# Design review: a nanobody against a Nocardia SnoaL-like protein

Target, a SnoaL-like protein from Nocardia (possibly one domain of it): MFPGAACFEIALDTTVGWATAIDGFHPGRSGGVGHLVRGEELGTGFADWLDLCATDPDFRDTLTIIVSDSAPDVLGRIRVLGAHATAHDHRVTVTYDEVILERAHPSADR

Starting nanobody: QVQLVESGGGLVQAEGSLRLSCLVSGDVFGVRSWGWYRQAPGKQREFVARILSTGKIRYADSVRGRFTISKDNSKKTLYLQMGSLQPEDTAVYYCRLFSYRSYWGQGTQVTVSS

Backbone model:
Amino acid sequence: MFPGAACFEIALDTTVGWATAIDGFHPGRSGGVGHLVRGEELGTGFADWLDLCATDPDFRDTLTIIVSDSAPDVLGRIRVLGAHATAHDHRVTVTYDEVILERAHPSADR
Amino acid sequence: QVQLVESGGGLVQAEGSLRLSCLVSGDVFGVRSWGWYRQAPGKQREFVARILSTGKIRYADSVRGRFTISKDNSKKTLYLQMGSLQPEDTAVYYCRLFSYRSYWGQGTQVTVSS
Repeated sequence: MFPGAACFEIALDTTVGWATAIDGFHPGRSGGVGHLVRGEELGTGFADWLDLCATDPDFRDTLTIIVSDSAPDVLGRIRVLGAHATAHDHRVTVTYDEVILERAHPSADR
Repeated sequence: QVQLVESGGGLVQAEGSLRLSCLVSGDVFGVRSWGWYRQAPGKQREFVARILSTGKIRYADSVRGRFTISKDNSKKTLYLQMGSLQPEDTAVYYCRLFSYRSYWGQGTQVTVSS
């Protein structure tokens, strides 16, 4: 959905981690399941968020994936509403209520 | 700057009770959870109890029914009421706030003698 995507930042209110690949985050659907492959280094904020998910099955939050090219310029944001994650090693499965895609504005890239 | 200071630890006989307090100084916005963790010598830190921003409360299986977590927003204080204490509850107890990152206290020692 974002041509030239090379970097995926994982953010809550600010960047808490990174992913090398994403899949399954589809806007305009009621509920869904997405996947991401976290980077080799797991940021402490993301690790703490995953721990909260692992110990509380009712926990839901908004997760933002910031998509950038190799330059790096921000291409857009994937807002994952009602997110809850399960992690196995580097693979993270995210159930969600809704996805909103926000493409970068040309003026935001200046 | 944000600081968390635990108090109320000490030495207590088995089946006794203690109340831990955690005073939060400074402003933390967007808190997702308030919690207590503990670490016994030679072991990894483990979850004890948590209050989510929604108000939901969760306990580790090992303490459910014996411990009660609560908070007083006006005093910026998190509490852990510990009852029916056993030697296995001996640990350093830490309070934690999680927003987009964790803030940890320095810990307070709880020692339960048999």

The site covered a target helix bearing Asp48, Trp49, Leu52 and Thr55, the following stretch from Asp56 to Asp61, and a neighbouring segment from Leu12 to Val16. It mixed acidic side chains with hydrophobic patches. Numbering is sequential along each chain, not by an antibody scheme. All structures and binding effects were computed predictions, not experimental measurements.

## The binder loops facing Asp13, Leu52 and Phe59

Trial 1 changed the binder's glycine 30 to asparagine, leucine 52 to isoleucine and tyrosine 100 to serine. Gly30 had no stable contact, binder Leu52 lay against target Leu52, Asp56 and Phe59, and Tyr100 covered target Leu12, Thr14 and Val16. The variant was predicted to engage the target more tightly than the starting design and became the current lead. Asn30 hydrogen-bonded to target Asp13, while Ile52 touched Phe59 and Ser100 touched Leu12. The new bond may have helped, but no substitution was tested alone.

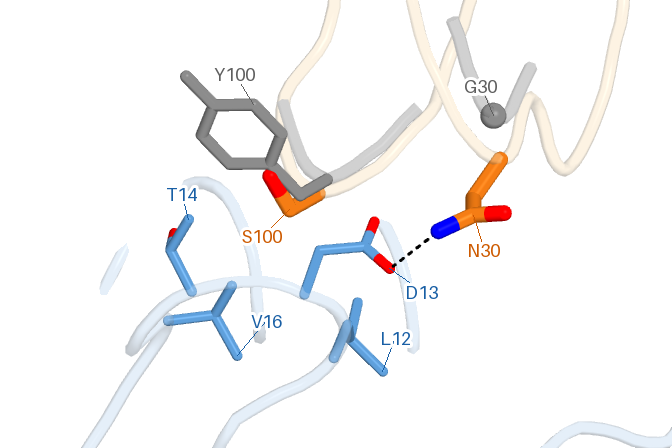
Tyrosine 100 to serine and glycine 30 to asparagine near target Leu12, Asp13, Thr14 and Val16, with old side chains gray, new ones orange and target residues blue. These views use one predicted model apiece and draw its polar contacts as dashes; the text counts only contacts that most of the models share.

Trial 2 changed arginine 50 to glutamine. The arginine had rested on target Leu52 and hydrogen-bonded to Thr55. The predicted outcome was a large loss of binding. No reliable pose emerged; the shorter, neutral glutamine probably lacked the reach or charge this acidic surface called for.

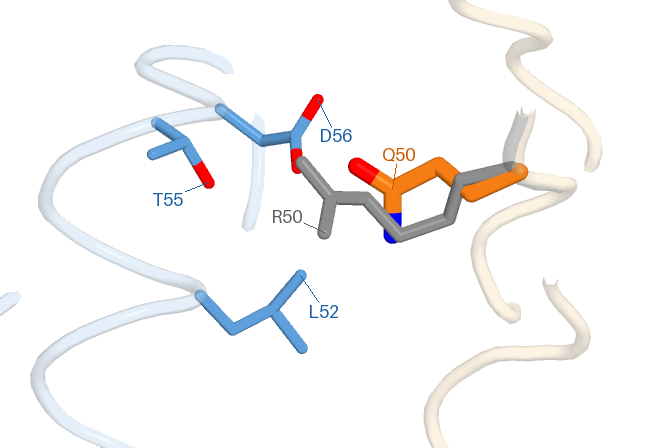
Arginine 50 to glutamine, overlaid on the earlier pose, near target Leu52, Thr55 and Asp56.

Trial 3 changed serine 53, which only grazed target Phe59, to proline. The variant underperformed the current lead in prediction. Its placement was uncertain, and so slight a contact explained little, though proline's rigid backbone may have distorted CDR2.

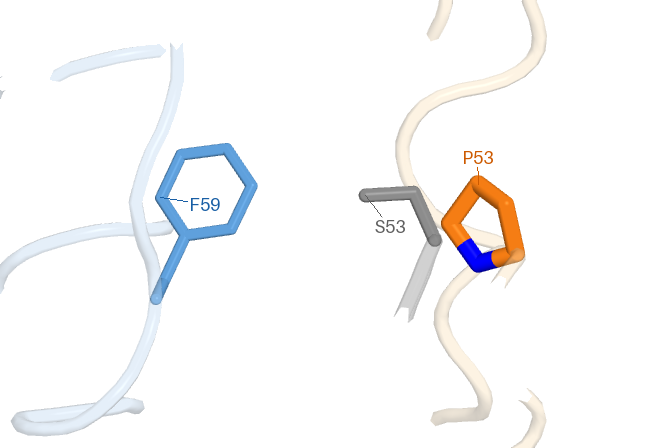
Serine 53 to proline beside target Phe59.

Trial 4 changed asparagine 30 to leucine, arginine 32 to histidine and lysine 56 to glutamate. Asn30 had bonded to target Asp13, Arg32 had touched Leu12 and formed salt bridges with Asp13 and Asp61, and Lys56 had paired with Asp58. If tested, this variant would be expected to fall far behind the current lead. It had no dependable pose. Stripping partners from the aspartates while adding a negative charge was a plausible cause, though the effects could not be separated.

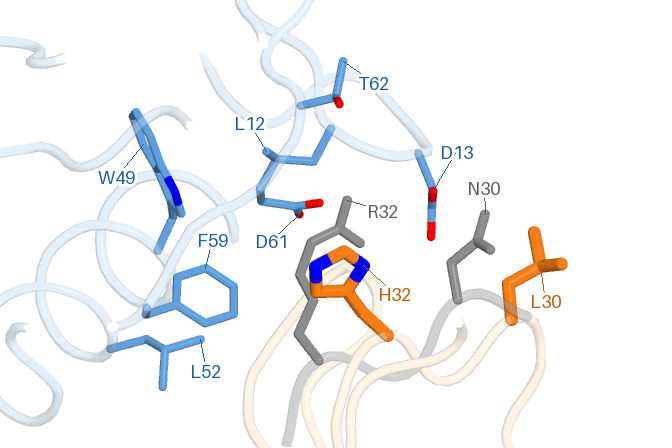
Arginine 32 to histidine and asparagine 30 to leucine near target Leu12, Asp13, Phe59 and Asp61.

Trial 5 changed serine 53, at the edge of target Phe59, to tyrosine. Predicted affinity was lower than the current lead's. The tyrosine packed against Phe59 and hydrogen-bonded to the backbone of target Arg60, so the contacts did not explain the decline. The ring may have been awkward to accommodate in the loop.

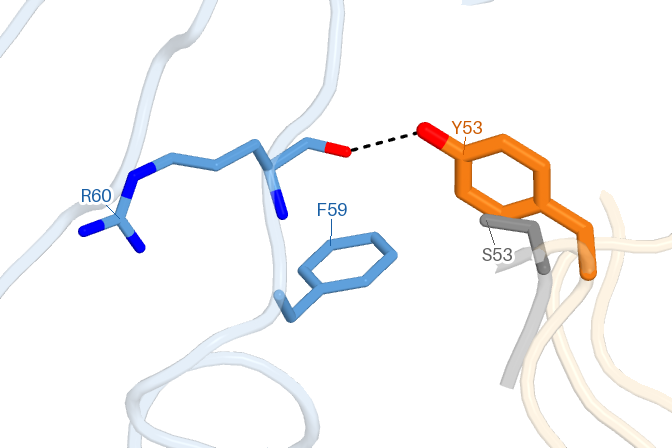
Serine 53 to tyrosine beside target Phe59 and Arg60.

Trial 6 changed phenylalanine 29 to tryptophan, arginine 32 to lysine and arginine 58 to lysine. Phe29 had brushed target Asp13, Arg32 had met Leu12, Asp13 and Asp61, and Arg58 had engaged Asp56 and the Thr55 backbone. This binder was predicted to hold the target far less tightly than the current lead. No convincing complex formed despite the unchanged charge. Lysine lacks arginine's broad hydrogen-bonding head, which may have mattered, but the bulkier tryptophan could also have contributed.

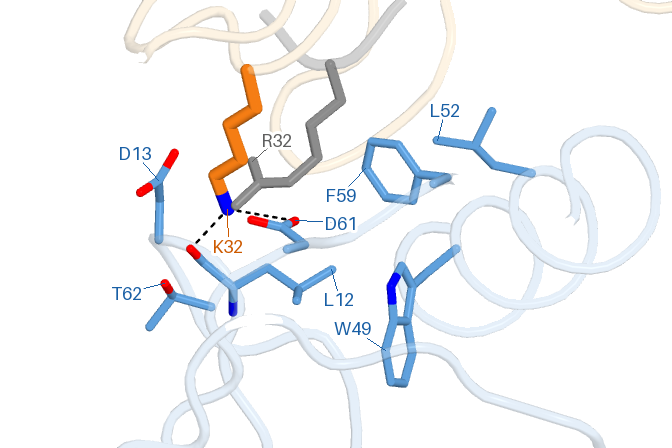
Arginine 32 to lysine near target Leu12, Asp13, Phe59 and Asp61.

Trial 7 changed serine 33, which lay against target Leu52, to alanine. The computed outcome was no real change in binding, and the serine was retained. Alanine made the same contact, suggesting that the hydroxyl added little.

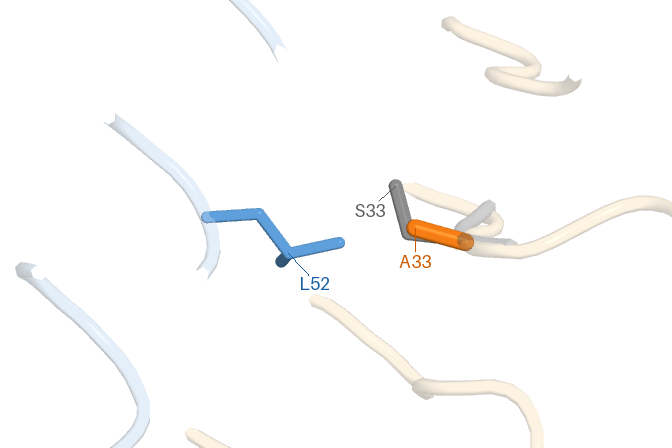
Serine 33 to alanine beside target Leu52.

## CDR2 along Thr55 and Asp56

Trial 8 changed arginine 58 to tyrosine. The arginine had formed a salt bridge with target Asp56 and a hydrogen bond to the Thr55 backbone. The variant outperformed the current lead in prediction and replaced it. Tyr58 lay across Thr55 and Asp56 and hydrogen-bonded to Asp56, while binder Arg50 lost its packing against target Leu52. A ring that both covered the surface and bonded to the acid apparently outweighed the salt bridge.

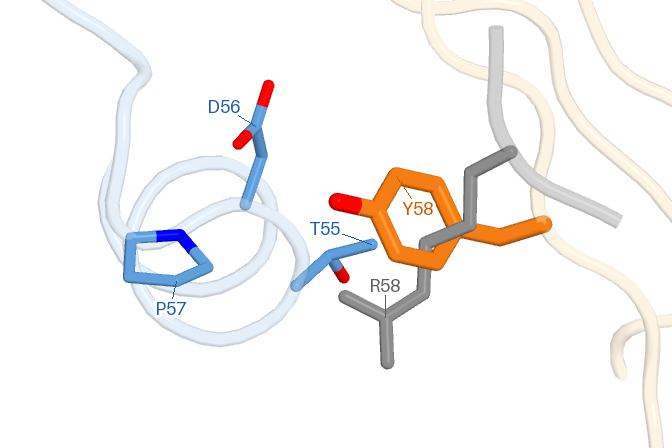
Arginine 58 to tyrosine beside target Thr55, Asp56 and Pro57.

Trial 9 changed threonine 54 to alanine. The threonine had hydrogen-bonded to target Asp56 and leaned on Phe59. The variant was expected to come out behind the current lead. Ala54 kept no stable contact, and binder Arg32 left target Phe59, although binder Phe98 gained contact with Gly45. Losing threonine's hydroxyl and methyl probably loosened this part of the interface.

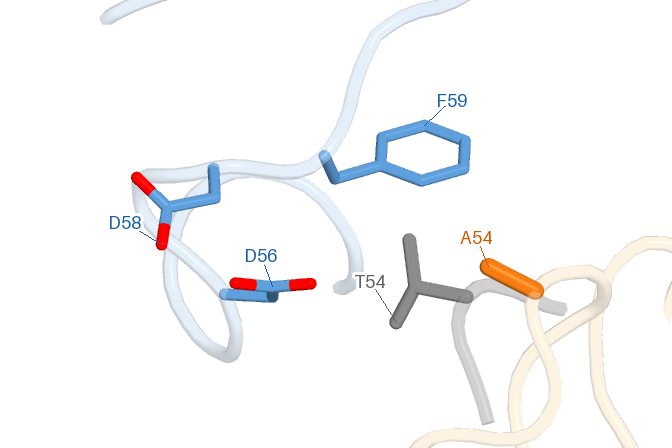
Threonine 54 to alanine near target Asp56, Asp58 and Phe59.

Trial 10 changed isoleucine 52 to phenylalanine, threonine 54 to serine and arginine 96 to leucine. In the current lead, Ile52 sat against target Leu52, Thr55 and Asp56, Thr54 met Asp56 and Phe59, and Arg96 formed a salt bridge with Asp48. Modelled affinity was far lower. The binder could not be placed reliably. Crowding at position 52 or the missing salt bridge could have been responsible, but neither was isolated.

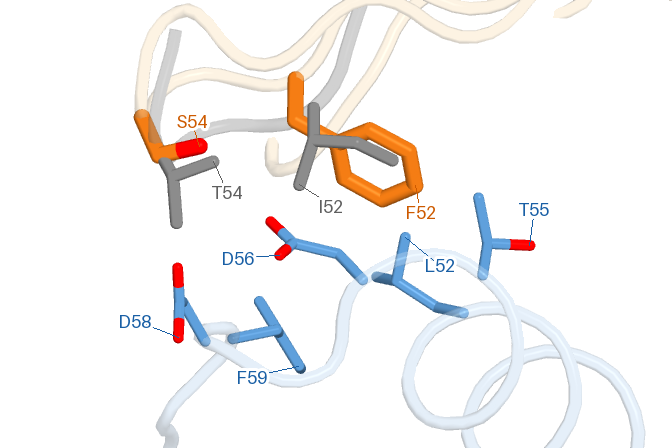
Isoleucine 52 to phenylalanine and threonine 54 to serine, overlaid on the earlier pose, near target Leu52, Thr55, Asp56 and Phe59.

## CDR1 and CDR3 around Leu12 and Trp49

Trial 11 changed valine 28 to threonine, asparagine 30 to glycine and serine 100 to leucine. Val28 had no lasting contact, Asn30 bonded to target Asp13, and Ser100 here touched Leu12 and hydrogen-bonded to Thr14. The variant was predicted to engage the target much less tightly than the current lead. Its pose was unresolved. Removing the polar groups that bonded to this target loop offered a likely explanation, without singling out any substitution.

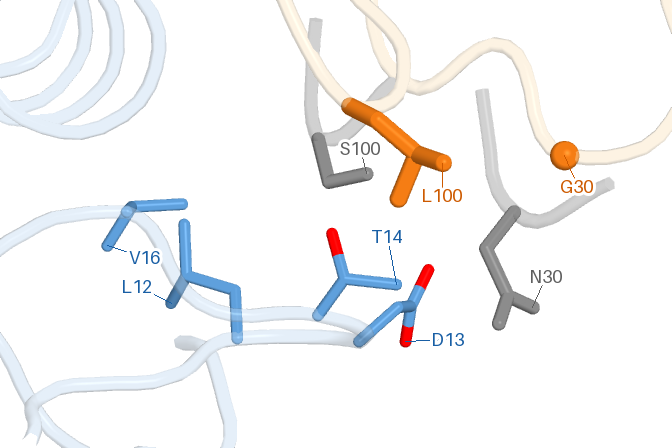
Serine 100 to leucine and asparagine 30 to glycine near target Leu12, Asp13, Thr14 and Val16.

Trial 12 changed phenylalanine 98 to tryptophan. The phenylalanine had nestled against target Asp48, Trp49 and Leu52. The result was a large predicted loss of binding. No trustworthy pose remained, suggesting that the larger ring system did not fit against the helix.

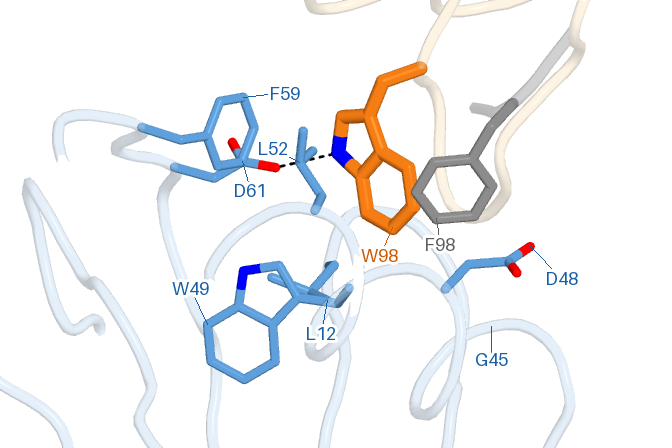
Phenylalanine 98 to tryptophan near target Gly45, Asp48, Trp49 and Leu52.

## The acidic surface from Asp51 to Asp61

Trial 13 tried serine 53 to tyrosine again, now alongside Tyr58; the serine still only skimmed target Phe59. The variant underperformed the current lead by a wide predicted margin. Tyr53 again reached Phe59 and the Arg60 backbone, but binder Thr54 lost its hold on target Asp56 and Phe59. The ring seemed to gain contacts at its neighbour's expense.

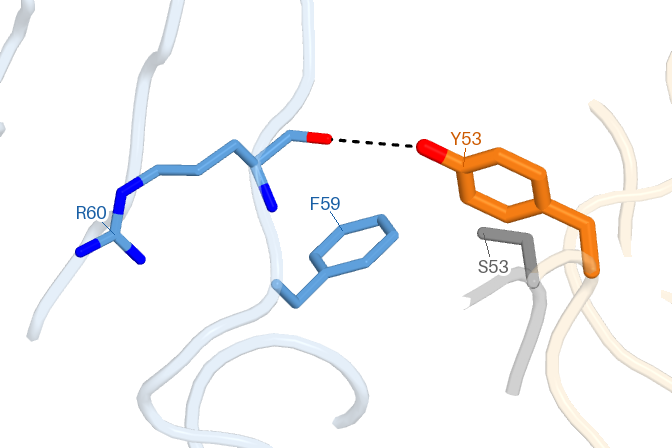
Serine 53 to tyrosine next to target Phe59 and Arg60.

Trial 14 changed lysine 56 to asparagine. The lysine had formed salt bridges with target Asp56 and Asp58. The variant was expected to come out ahead and became the current lead. Asn56 hydrogen-bonded to both aspartates and packed against Asp56. Binder Thr54 gained packing against the same pair and Ser33 against target Leu52, while Arg50 lost its bond to Thr55. The shorter amide may have let CDR2 settle closer while still satisfying the acids.

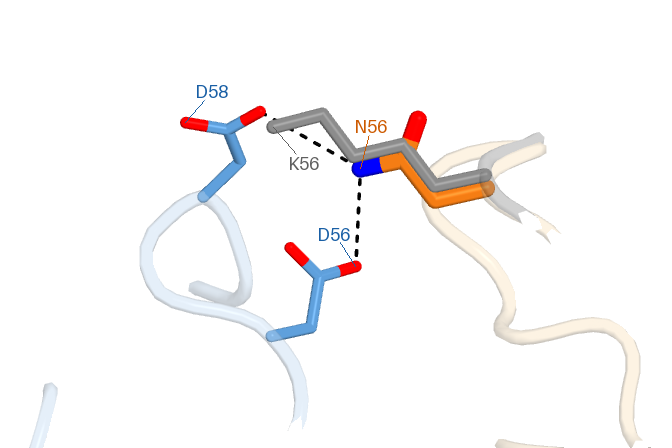
Lysine 56 to asparagine beside target Asp56 and Asp58.

Trial 15 changed arginine 50, now in a salt bridge with target Asp51, to isoleucine. Computed affinity was far below the current lead's. As with glutamine, no reliable pose emerged. Neither a polar nor a hydrophobic neutral residue had sufficed, pointing to a need for arginine's length or charge.

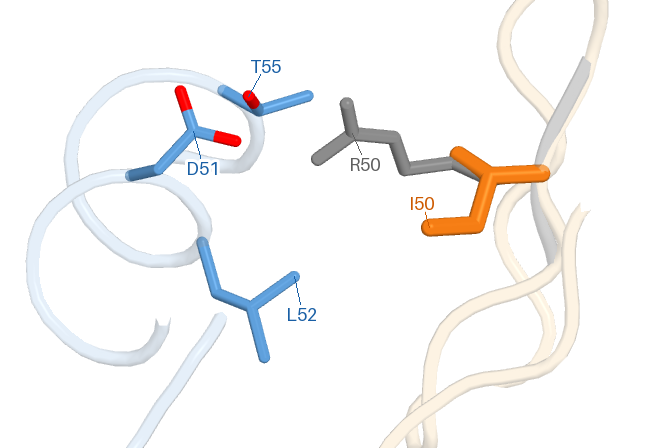
Arginine 50 to isoleucine, overlaid on the earlier pose, near target Asp51, Leu52 and Thr55.

Trial 16 changed isoleucine 52, which lay against target Leu52, Thr55 and Asp56, to tyrosine. This binder was predicted to grip far less tightly than the current lead. Its position on the target was uncertain. Together with the phenylalanine variant, this suggested too little room for an aromatic ring.

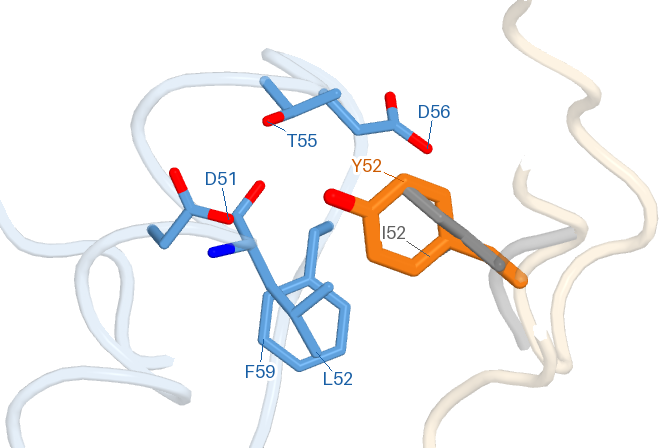
Isoleucine 52 to tyrosine, overlaid on the earlier pose, near target Leu52, Thr55, Asp56 and Phe59.

Trial 17 changed arginine 32 to asparagine. The arginine had packed against target Leu12 and Phe59 and formed salt bridges with Asp13 and Asp61. The modelled outcome was a large loss of binding. No dependable pose was found. Asparagine was probably unable to span the aspartates, and the earlier histidine and lysine variants were also consistent with a specific need for arginine.

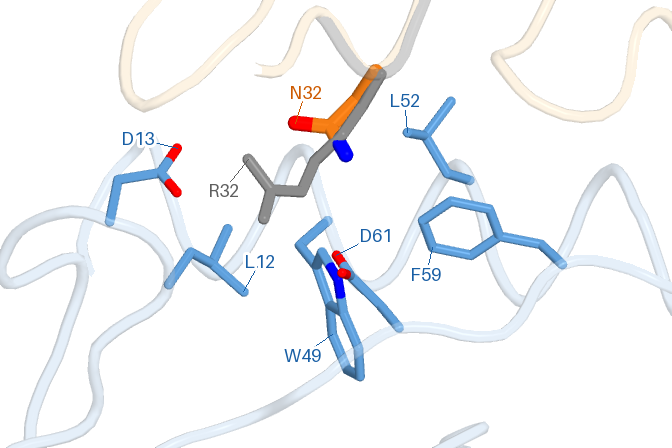
Arginine 32 to asparagine, overlaid on the earlier pose, near target Leu12, Asp13, Phe59 and Asp61.

## The complex as a whole

The best design came from trial 14. It carried Asn30, Ile52, Asn56, Tyr58 and Ser100, had a confidently modelled interface, and was predicted to bind far better than the starting nanobody.

Final nanobody: QVQLVESGGGLVQAEGSLRLSCLVSGDVFNVRSWGWYRQAPGKQREFVARIISTGNIYYADSVRGRFTISKDNSKKTLYLQMGSLQPEDTAVYYCRLFSSRSYWGQGTQVTVSS

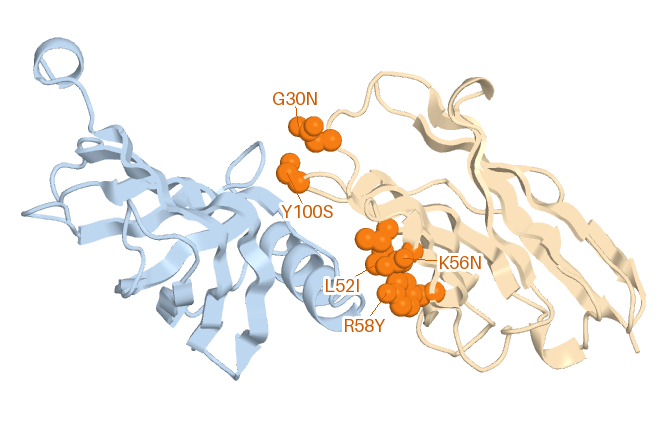
The final complex, with the target pale blue, the binder pale orange and side chains that differ from the start as orange spheres.

The predictions favored binder arginines at position 32, spanning target Asp13 and Asp61, and at 50, near Asp51. Binder Arg96 and Ser102 engaged target Asp48, though neither was tested alone. Around target Asp56 and Asp58, neutral hydrogen-bond donors were preferred: the binder's Thr54, Asn56 and Tyr58. Binder Asn30 and Ser100 offered similar bonds to target Asp13 and Thr14, but were only tested in combinations.

Against the target helix, the models favored moderately sized hydrophobic side chains, Phe98 and Ile52, with a small serine or alanine at binder position 33. They argued against removing Arg32, Arg50 or Thr54, and against tryptophan at 98, an aromatic ring at 52, or proline or tyrosine at 53. On this acidic target, well-placed side chains of the appropriate size appeared to matter more than added bulk or overall positive charge.